# A nanobody interface on a Spirosoma receiver protein

The target is a response regulator receiver protein from Spirosoma, possibly a single domain of it, and the binder is a 113-residue nanobody.

Target sequence: MYMDTRTERGLVIFIATDSDDEFYFYRQAFADVCPVAILYFFTRKGDLLDALKQDIYPKPALIVMDWNMAARKGYVVLSWLAQSPVWQVIPVVIMTDAHKPVDEVKCAQLGYELVLPKEPSYTKQLKQLRGLVRAFM

Starting nanobody: DVQLQASGGGSVQAGGSLRLSCVASQNLSYSSQLGWYRQVPGSQRERVALIHRDFISYAGSVEGRFTISRDNAKNSIYLQMNNLKPEDSAVYYCRALVGTVYWGQGTQVTVSS

Here is the predicted structure of the unmutated complex.
């Protein structure tokens, strides 16, 4: 018995973060929120855009991207995703530090209207991620 | 250019309910980010609720008590506020992010103990 390709894509989440602490957070959080999710992590050490262009990963149901990676080099990753017929339909949530000013308007002009501050406690962070899973997976 | 008109504010005793409405002057796309914000004099506006496609988020202080909803046929968003507390007293603003930010005029909510 085989699961179809669409069912497997519905379980995939891309997480783009440049922090080792956030890697462990997301792994722990999704083990709670959506234990069946298949997580692919992209860090600053690897060029995120080059990894996406290689197109060797299953297409995700959701991309969670830190603001620092989203805004890097003039929003090059968001621009590339927005112009790709395959990738432009994939939801992207951009996560920000609550203290950091961000250009929500620029992101929305690229087609990415969902910019969320990281919640201050683990319990609230889980609720936020649970809401994202419910809405997009 | 989108114009937003917020209404439904008023005075209510703690434990009471109010429903805020915000009507847009033209259709808002499904991908628009819509929300309710509030401001107490001397403070920055804070987000109370957000809706984007099927995603909904609330500030922790109002979760379980407030409900945001959208009626695309009426170009409207709503905020149902239940079990109101004095600390919910503020001017409430609706906001639409549609390529740029549009704000409604505020509507005052006053909750007395």
């Amino acid at each position: 018995m085989y699961m179809d390709t669409r069912t497997e894509r519905g379980l995939v989440i891309f997480i783009a973060t440049d922090s080792d602490d956030e890697f462990y957070f997301y792994r722990q959080a999704f083990a709670d929120v959506c234990p069946v999710a298949i997580l692919y992590f992209f860090t600053r050490k690897g060029d995120l855009l080059d990894a996406l262009k290689q197109d060797i990963y299953p297409k995700p149901a959701l991309i969670v991207m830190d603001w620092n990676m989203a805004a890097r080099k003039g929003y090059v990753v968001l621009s590339w995703l927005a112009q790709s017929p395959v990738w432009q339909v994939i939801p992207v949530v951009i996560m920000t530090d609550a203290h950091k000013p961000v250009d929500e308007v620029k992101c929305a002009q690229l087609g990415y209207e969902l910019v969320l501050p990281k919640e201050p406690s683990y319990t609230k962070q889980l609720k936020q991620l649970r809401g994202l899973v419910r809405a997009f997976m | 250019d989108v114009q937003l008109q917020a209404s439904g504010g008023g005075s209510v005793q703690a434990g009471g309910s109010l429903r805020l409405s915000c009507v847009a002057s033209q259709n808002l796309s499904y991908s628009s980010q819509l929300g309710w914000y509030r401001q107490v004099p001397g403070s920055q506006r804070e987000r109370v609720a957000l809706i984007h496609r099927d995603f909904i988020s609330y500030a922790g202080s109002v979760e379980g008590r407030f409900t945001i909803s959208r009626d695309n046929a009426k170009n409207s968003i709503y905020l149902q506020m239940n079990n109101l507390k004095p600390e919910d007293s503020a001017v409430y603003y609706c906001r639409a992010l549609v390529g740029t930010v549009y704000w409604g005029q505020g509507t005052q909510v006053t909750v007395s103990s």

The site combines target strand residues Leu114 to Pro117, nearby loop residues such as Glu113, and two helical stretches, Glu104 to Gln109 and Lys127 to Phe136. The nanobody reaches it mainly through its binding loops, CDR1, CDR2 and CDR3. Numbering is sequential along each chain and follows no antibody scheme.

All structures and changes in binding are computed, not measured. Each mutant is built on and compared with the baseline, the best design so far.

## The CDR2 and CDR3 contacts

The first mutant has valine in place of Phe55 and aspartate in place of Gly99. Phe55 fills a hydrophobic patch formed by target Leu114, Leu116, Gly131, Leu132, Ala135 and Phe136, while Gly99 grazes target Val105, Ala108 and Gln109. Against the starting design, predicted binding is judged far worse. No reliable complex emerges. Valine may be too small for the patch, but its effect cannot be separated from that of aspartate.

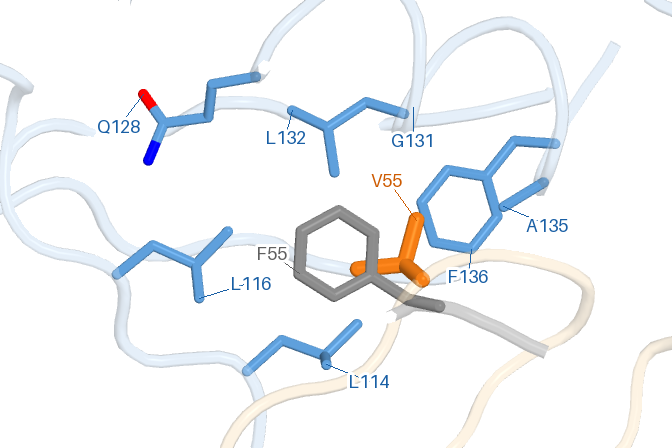
Valine (orange) in place of Phe55 (gray), with target Leu114, Leu116, Leu132 and Phe136 among the blue residues. Each close-up shows one of several predicted models, with close polar atoms joined by dashes; a bond that most other predictions lack is treated as absent in the text.

Next comes tryptophan in place of Thr100, a CDR3 residue that brushes target Val105. Carrying it, the binder forms a weaker predicted interaction than the baseline. The indole only skims target Val105 and Gln109, apparently adding bulk with little burial.

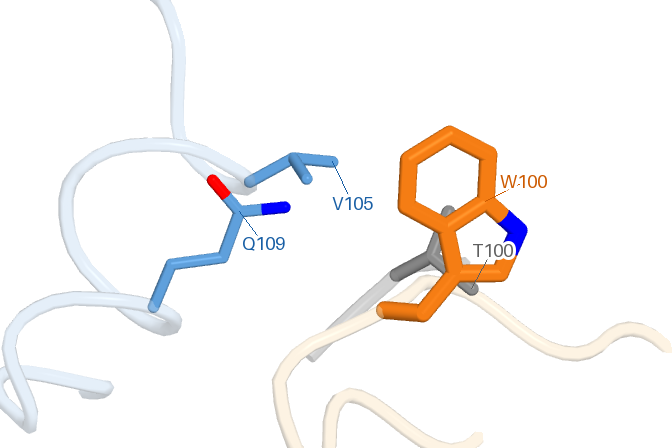
Tryptophan in place of Thr100, with target Val105 and Gln109.

Glutamate in place of Val101 alters another light CDR3 contact with target Val105. This mutant is expected to bind more avidly, and it becomes the baseline. Glu101 makes the same marginal contact, so the contacts do not explain the gain.

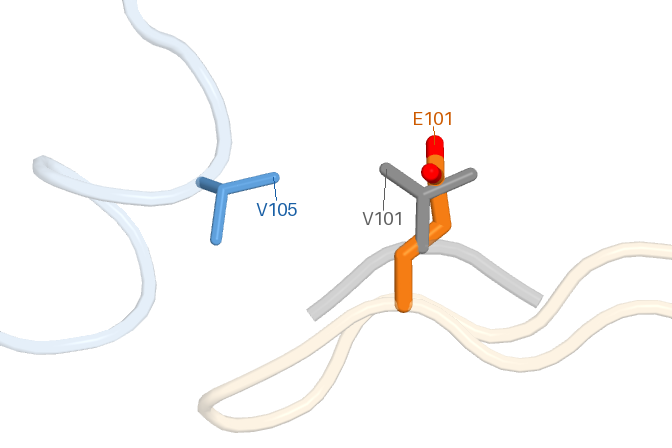
Glutamate in place of Val101, with target Val105.

Serine in place of Leu97 changes a CDR3 side chain resting against target Glu104, Val105 and Ala108. The mutant is predicted to bind far worse. It cannot be placed with confidence, which suggests that a small polar residue cannot supply the nonpolar cover leucine gives this helix.

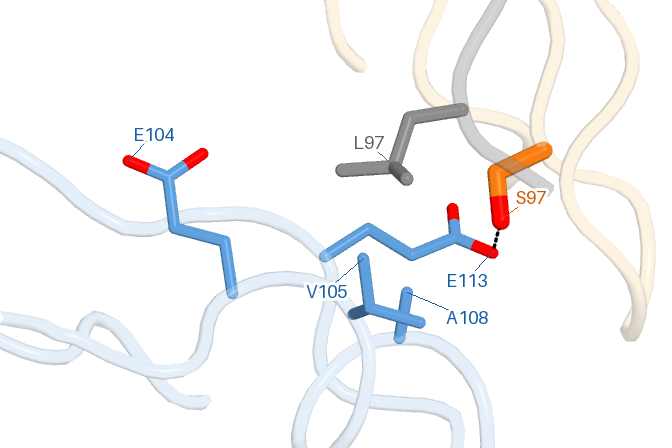
Serine in place of Leu97, with target Glu104, Val105, Ala108 and Glu113.

## The target strand and its flanks

One mutant pairs glutamate in place of Leu50 with glycine in place of Arg95. Leu50, in CDR2, lightly contacts target Leu114, and Arg95, in CDR3, forms a salt bridge with target Glu104. The prediction is a probable large impairment, with no dependable binding mode. Losing the bridge could be responsible, as could bringing a charge near the target's leucine.

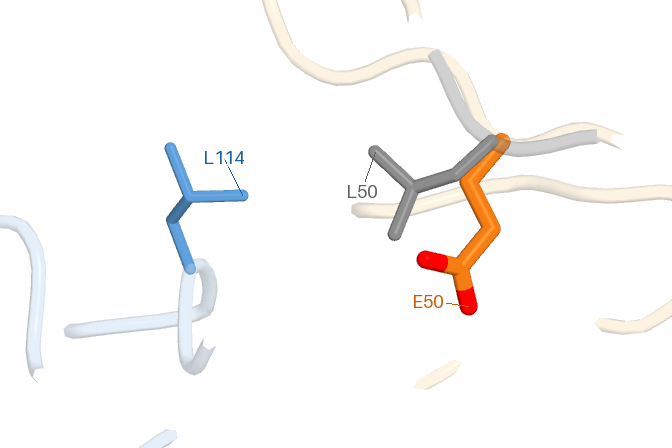
Glutamate in place of Leu50, overlaid on the earlier design's pose, with target Leu114.

Tyrosine in place of Leu50 changes the light contact with target Leu114 alone. Set against the baseline, its computed binding is judged far worse. The model settles on no clear complex; perhaps the ring crowds the interface or disturbs the support of CDR2.

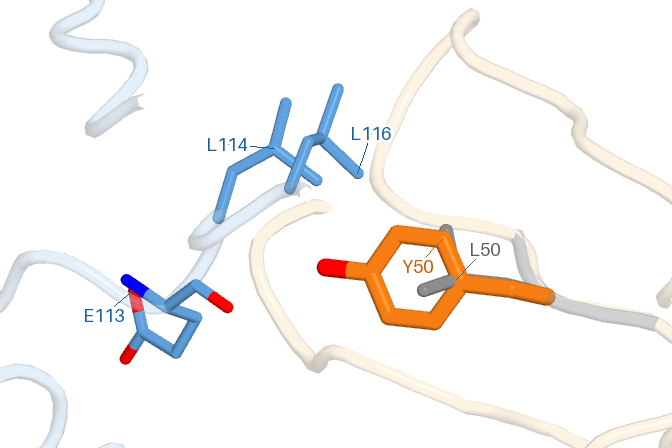
Tyrosine in place of Leu50, overlaid on the earlier design's pose, with target Glu113, Leu114 and Leu116.

Glutamate in place of Ser57 lengthens a CDR2 residue that has no consistent target contact. With it, the binder forms a stronger predicted interaction, and the replacement is carried forward. Glu57 hydrogen-bonds to target Gln128 but also approaches the like charge of target Glu119, so the new bond is only a tentative explanation.

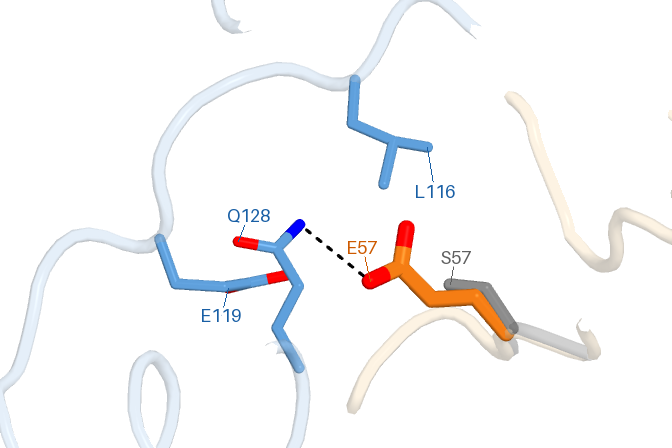
Glutamate in place of Ser57, with target Leu116, Glu119 and Gln128.

Phenylalanine in place of His52 comes with tryptophan in place of Glu101. His52, in CDR2, lies against target Leu114, while Glu101 grazes target Val105. The mutant is expected to bind far less avidly than the baseline. Its placement is unresolved, and either the loss of histidine's polar ring or the exchange of a favorable glutamate for bulk may matter.

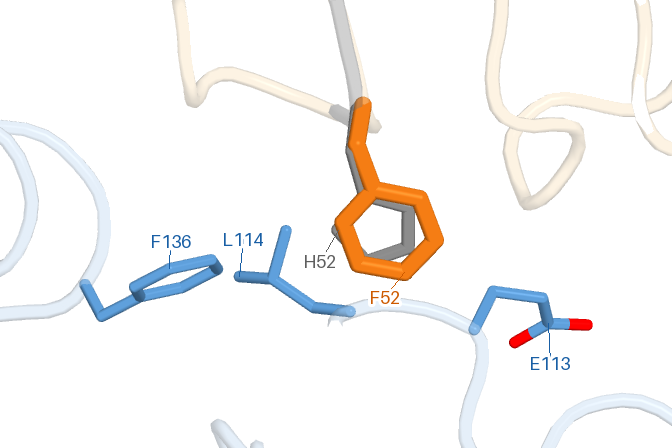
Phenylalanine in place of His52, with target Glu113, Leu114 and Phe136.

Isoleucine in place of Leu50 and leucine in place of Arg95 alter, respectively, faint contacts with target Leu114 and Leu116 and the bridge to target Glu104. This mutant is modelled to bind far worse and gives no reliable complex. Leucine cannot pair with a carboxylate, but both mutants lacking Arg95 also change Leu50, so the bridge's importance remains an inference.

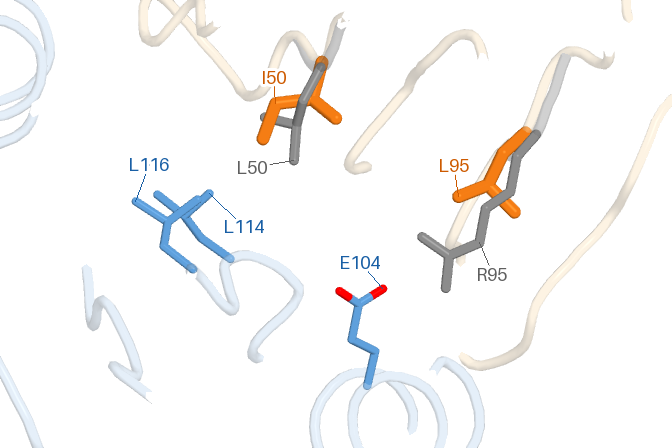
Isoleucine in place of Leu50 and leucine in place of Arg95, with target Glu104, Leu114 and Leu116.

## Around target Glu113

The next mutant has serine in place of both Gln33 and Val98. Gln33, in CDR1, leans on target Glu113 and hydrogen-bonds to its backbone and to target Glu104; Val98, in CDR3, has no lasting contact. The prediction is a probable improvement, and both serines enter the baseline.

Ser33 keeps the contacts with target Glu113 but not Glu104, and Ser98 brushes Glu113. Binder Ser31 gains a hydrogen bond to that same residue, binder His52 now meets it and target Phe136, and binder Leu97 loses its packing against target Val105. Smaller side chains may let the loops settle around Glu113, though neither serine can be credited alone.

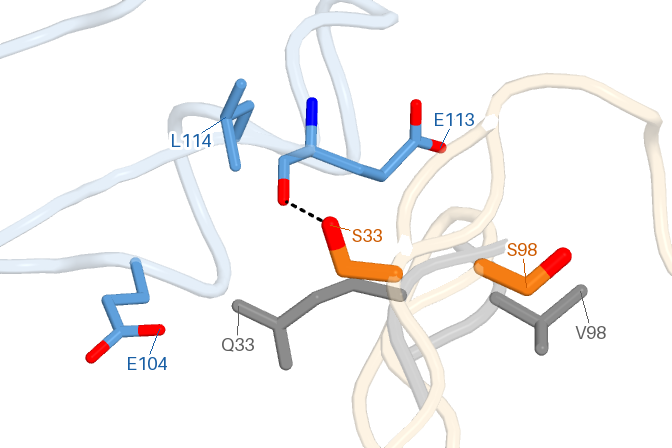
Serine in place of Gln33 and Val98, with target Glu104, Glu113 and Leu114.

Asparagine in place of Ser32 accompanies isoleucine in place of Leu97. Ser32 skims target Glu113, and Leu97 presses against target Glu104, Ala108 and Glu113. Compared with the baseline, predicted binding is judged far worse. The Asn32 backbone hydrogen-bonds to target Glu113, but Ile97 only grazes leucine's partners. Binder Ser31 and Gly99 lose their bonds to Glu113, and binder His52 its packing against target Phe136. Isoleucine's branching near the backbone may fit poorly, although asparagine could contribute.

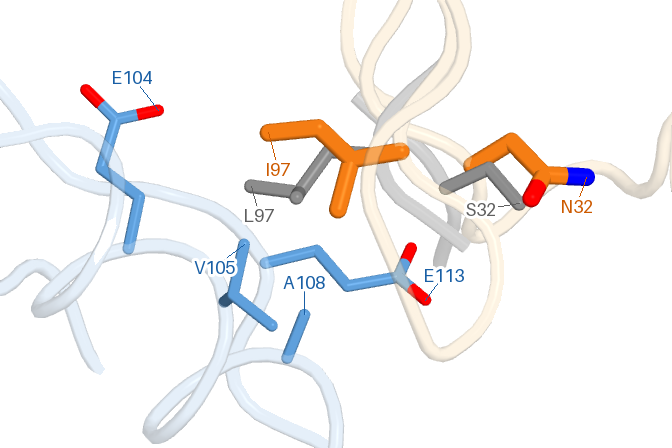
Isoleucine in place of Leu97 and asparagine in place of Ser32, with target Glu104, Val105, Ala108 and Glu113.

## The hydrophobic patch and its rim

Arginine in place of Asp54 reverses the charge of a CDR2 residue lying against target Ala135. The predicted interaction roughly matches that of the baseline, which is retained. Arg54 keeps the contact and hydrogen-bonds to the Ala135 backbone, while binder Glu101 settles against target Val105. Charge appears to matter little here.

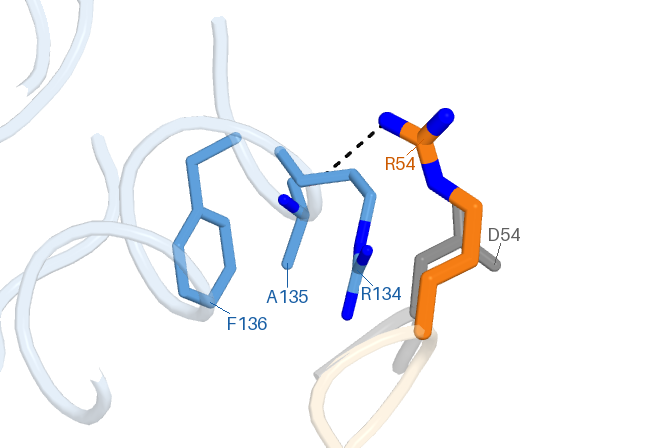
Arginine in place of Asp54, with target Arg134, Ala135 and Phe136.

Leucine in place of Phe55 puts an aliphatic side chain into the target patch that the ring spans. The mutant is expected to bind less avidly than the baseline. Leu55 retains target Leu114, Gly131, Leu132 and Ala135 but misses Leu116 and Phe136, so incomplete filling is a likely cause. Binder Glu101 gains packing against target Val105, whereas binder His52 and Glu57 lose their interactions with target Glu113 and Gln128, respectively.

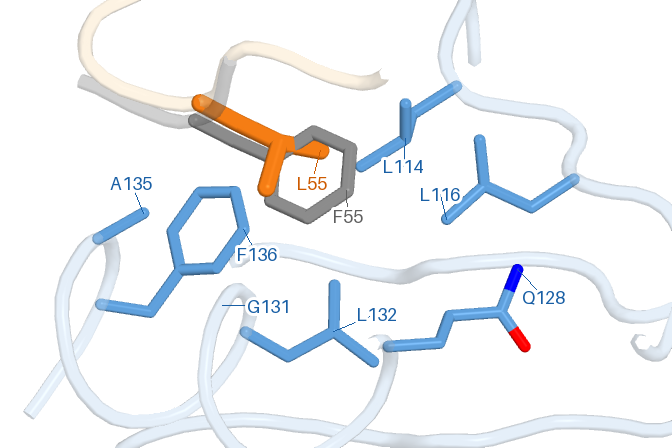
Leucine in place of Phe55, with target Leu114, Leu116, Leu132, Ala135 and Phe136.

Methionine in place of Phe55 presents the same patch with an unbranched chain. The mutant is predicted to bind far worse, and no clear arrangement is found. Hydrophobicity alone seems insufficient; the ring's breadth and rigidity probably count too.

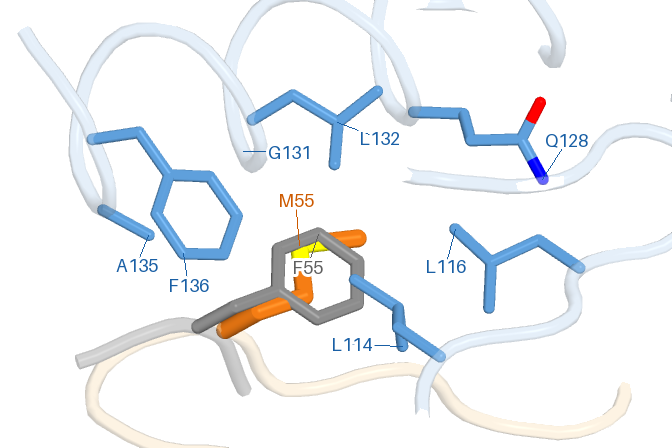
Methionine in place of Phe55, with target Leu114, Leu116, Leu132, Ala135 and Phe136.

Glutamine in place of Phe55 is combined with isoleucine in place of Thr100, changing both the patch contact and a glancing one with target Val105 and Ala108. A large impairment is the computed outlook, and the binder's position is uncertain. A polar amide probably suits the patch poorly, though isoleucine's share is unknown.

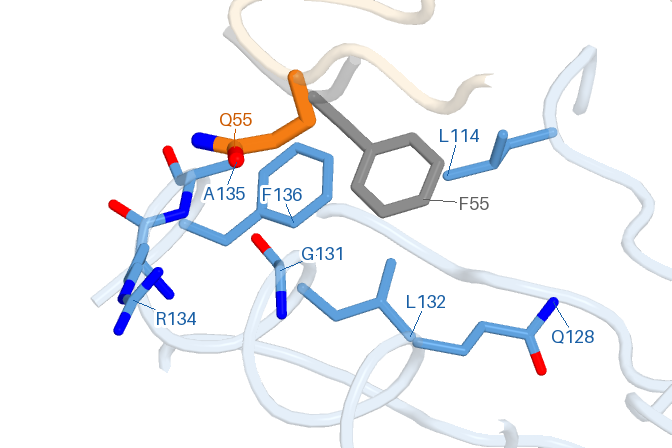
Glutamine in place of Phe55, overlaid on the earlier design's pose, with target Leu114, Leu132, Ala135 and Phe136.

## Polar side chains of CDR3 and CDR2

Proline in place of Ser98 changes a residue in faint contact with target Glu113. Relative to the baseline, its modelled binding is judged far worse. No trustworthy complex results. Proline restricts the backbone and may displace binder Leu97 and Gly99 on either side.

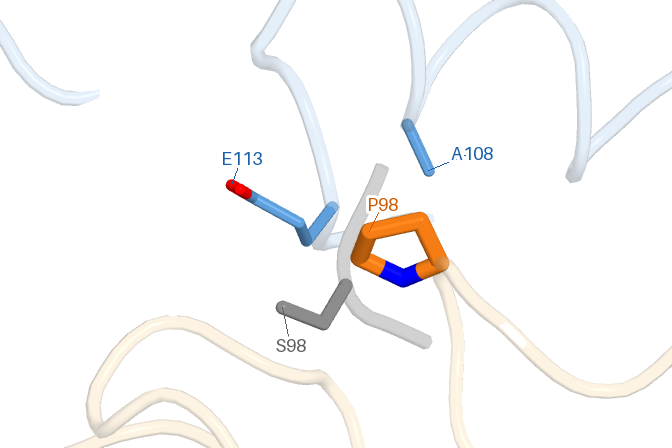
Proline in place of Ser98, with target Ala108 and Glu113.

Threonine in place of Glu57 exchanges the side chain that bonds to target Gln128 and lies near target Glu119. The resulting interaction is predicted to be about as strong as the baseline's, and glutamate stays. Thr57 has no persistent contact, so the bond appears dispensable, perhaps because repulsion disappears with it. The contacts do not explain why serine fares less well.

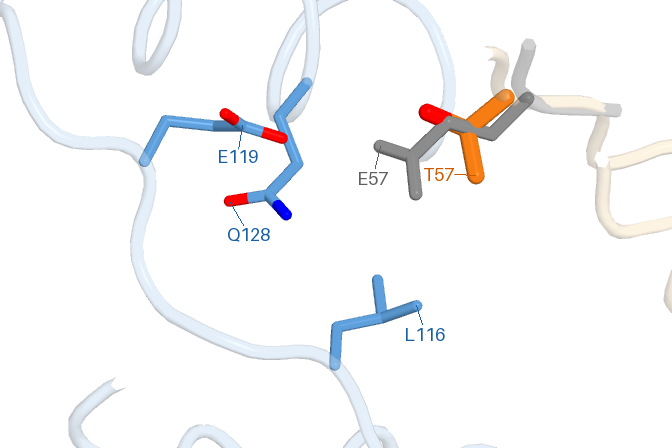
Threonine in place of Glu57, with target Leu116, Glu119 and Gln128.

Threonine in place of His52 is paired with glutamine in place of Arg53. His52 contacts target Glu113, Leu114 and Phe136, and Arg53 also rests on Phe136. The mutant is expected to bind far less avidly than the baseline. Gln53 keeps its contact, but Thr52 reaches only target Leu114, and binder Ser31 loses its bond to target Glu113. This points toward the missing histidine ring without isolating it.

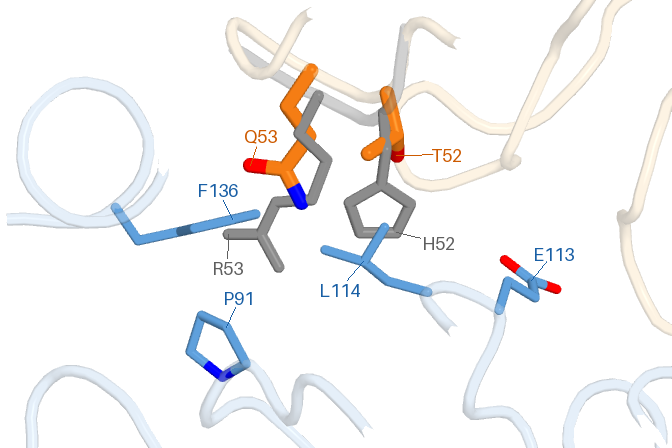
Threonine in place of His52 and glutamine in place of Arg53, with target Pro91, Glu113, Leu114 and Phe136.

## The interface as a whole

The best design has serine in place of Gln33 and Val98, and glutamate in place of Ser57 and Val101. It is predicted to bind far better than the starting nanobody, through a confidently modelled interface.

Final nanobody: DVQLQASGGGSVQAGGSLRLSCVASQNLSYSSSLGWYRQVPGSQRERVALIHRDFIEYAGSVEGRFTISRDNAKNSIYLQMNNLKPEDSAVYYCRALSGTEYWGQGTQVTVSS

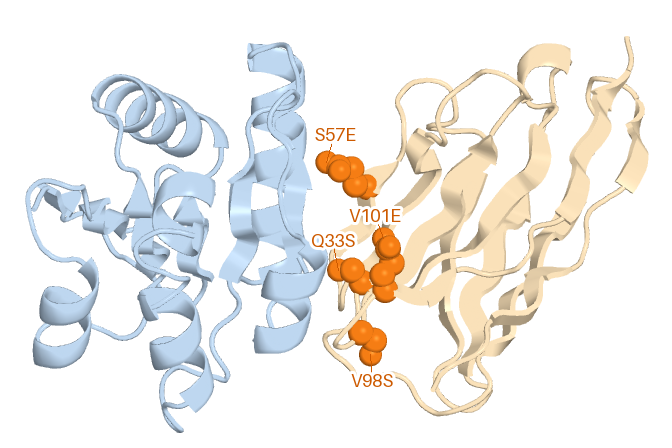
The final complex, with the target pale blue, the binder pale orange and side chains that differ from the start as orange spheres.

The predictions favor a binder with phenylalanine at 55 to fill the target's hydrophobic patch and leucine at 97 to cover the helix around target Ala108. Evidence from paired replacements also supports His52 against target Glu113, Leu114 and Phe136, and Arg95 opposite target Glu104. Small serines at 33 and 98 are favored together, alongside hydrogen bonds from binder Ser31, Ser33 and the Gly99 backbone to target Glu113. Framework Glu63 forms a salt bridge with target Lys127, although its contribution is untested.

At the binder's periphery, the predictions favor glutamate at 101, accept glutamate or threonine at 57, and tolerate either aspartate or arginine at 54. They disfavor smaller or more flexible side chains at 55, serine at 97, proline at 98, tyrosine at 50 and tryptophan at 100. The last three show that a position with little target contact can still restrict which side chain it accepts.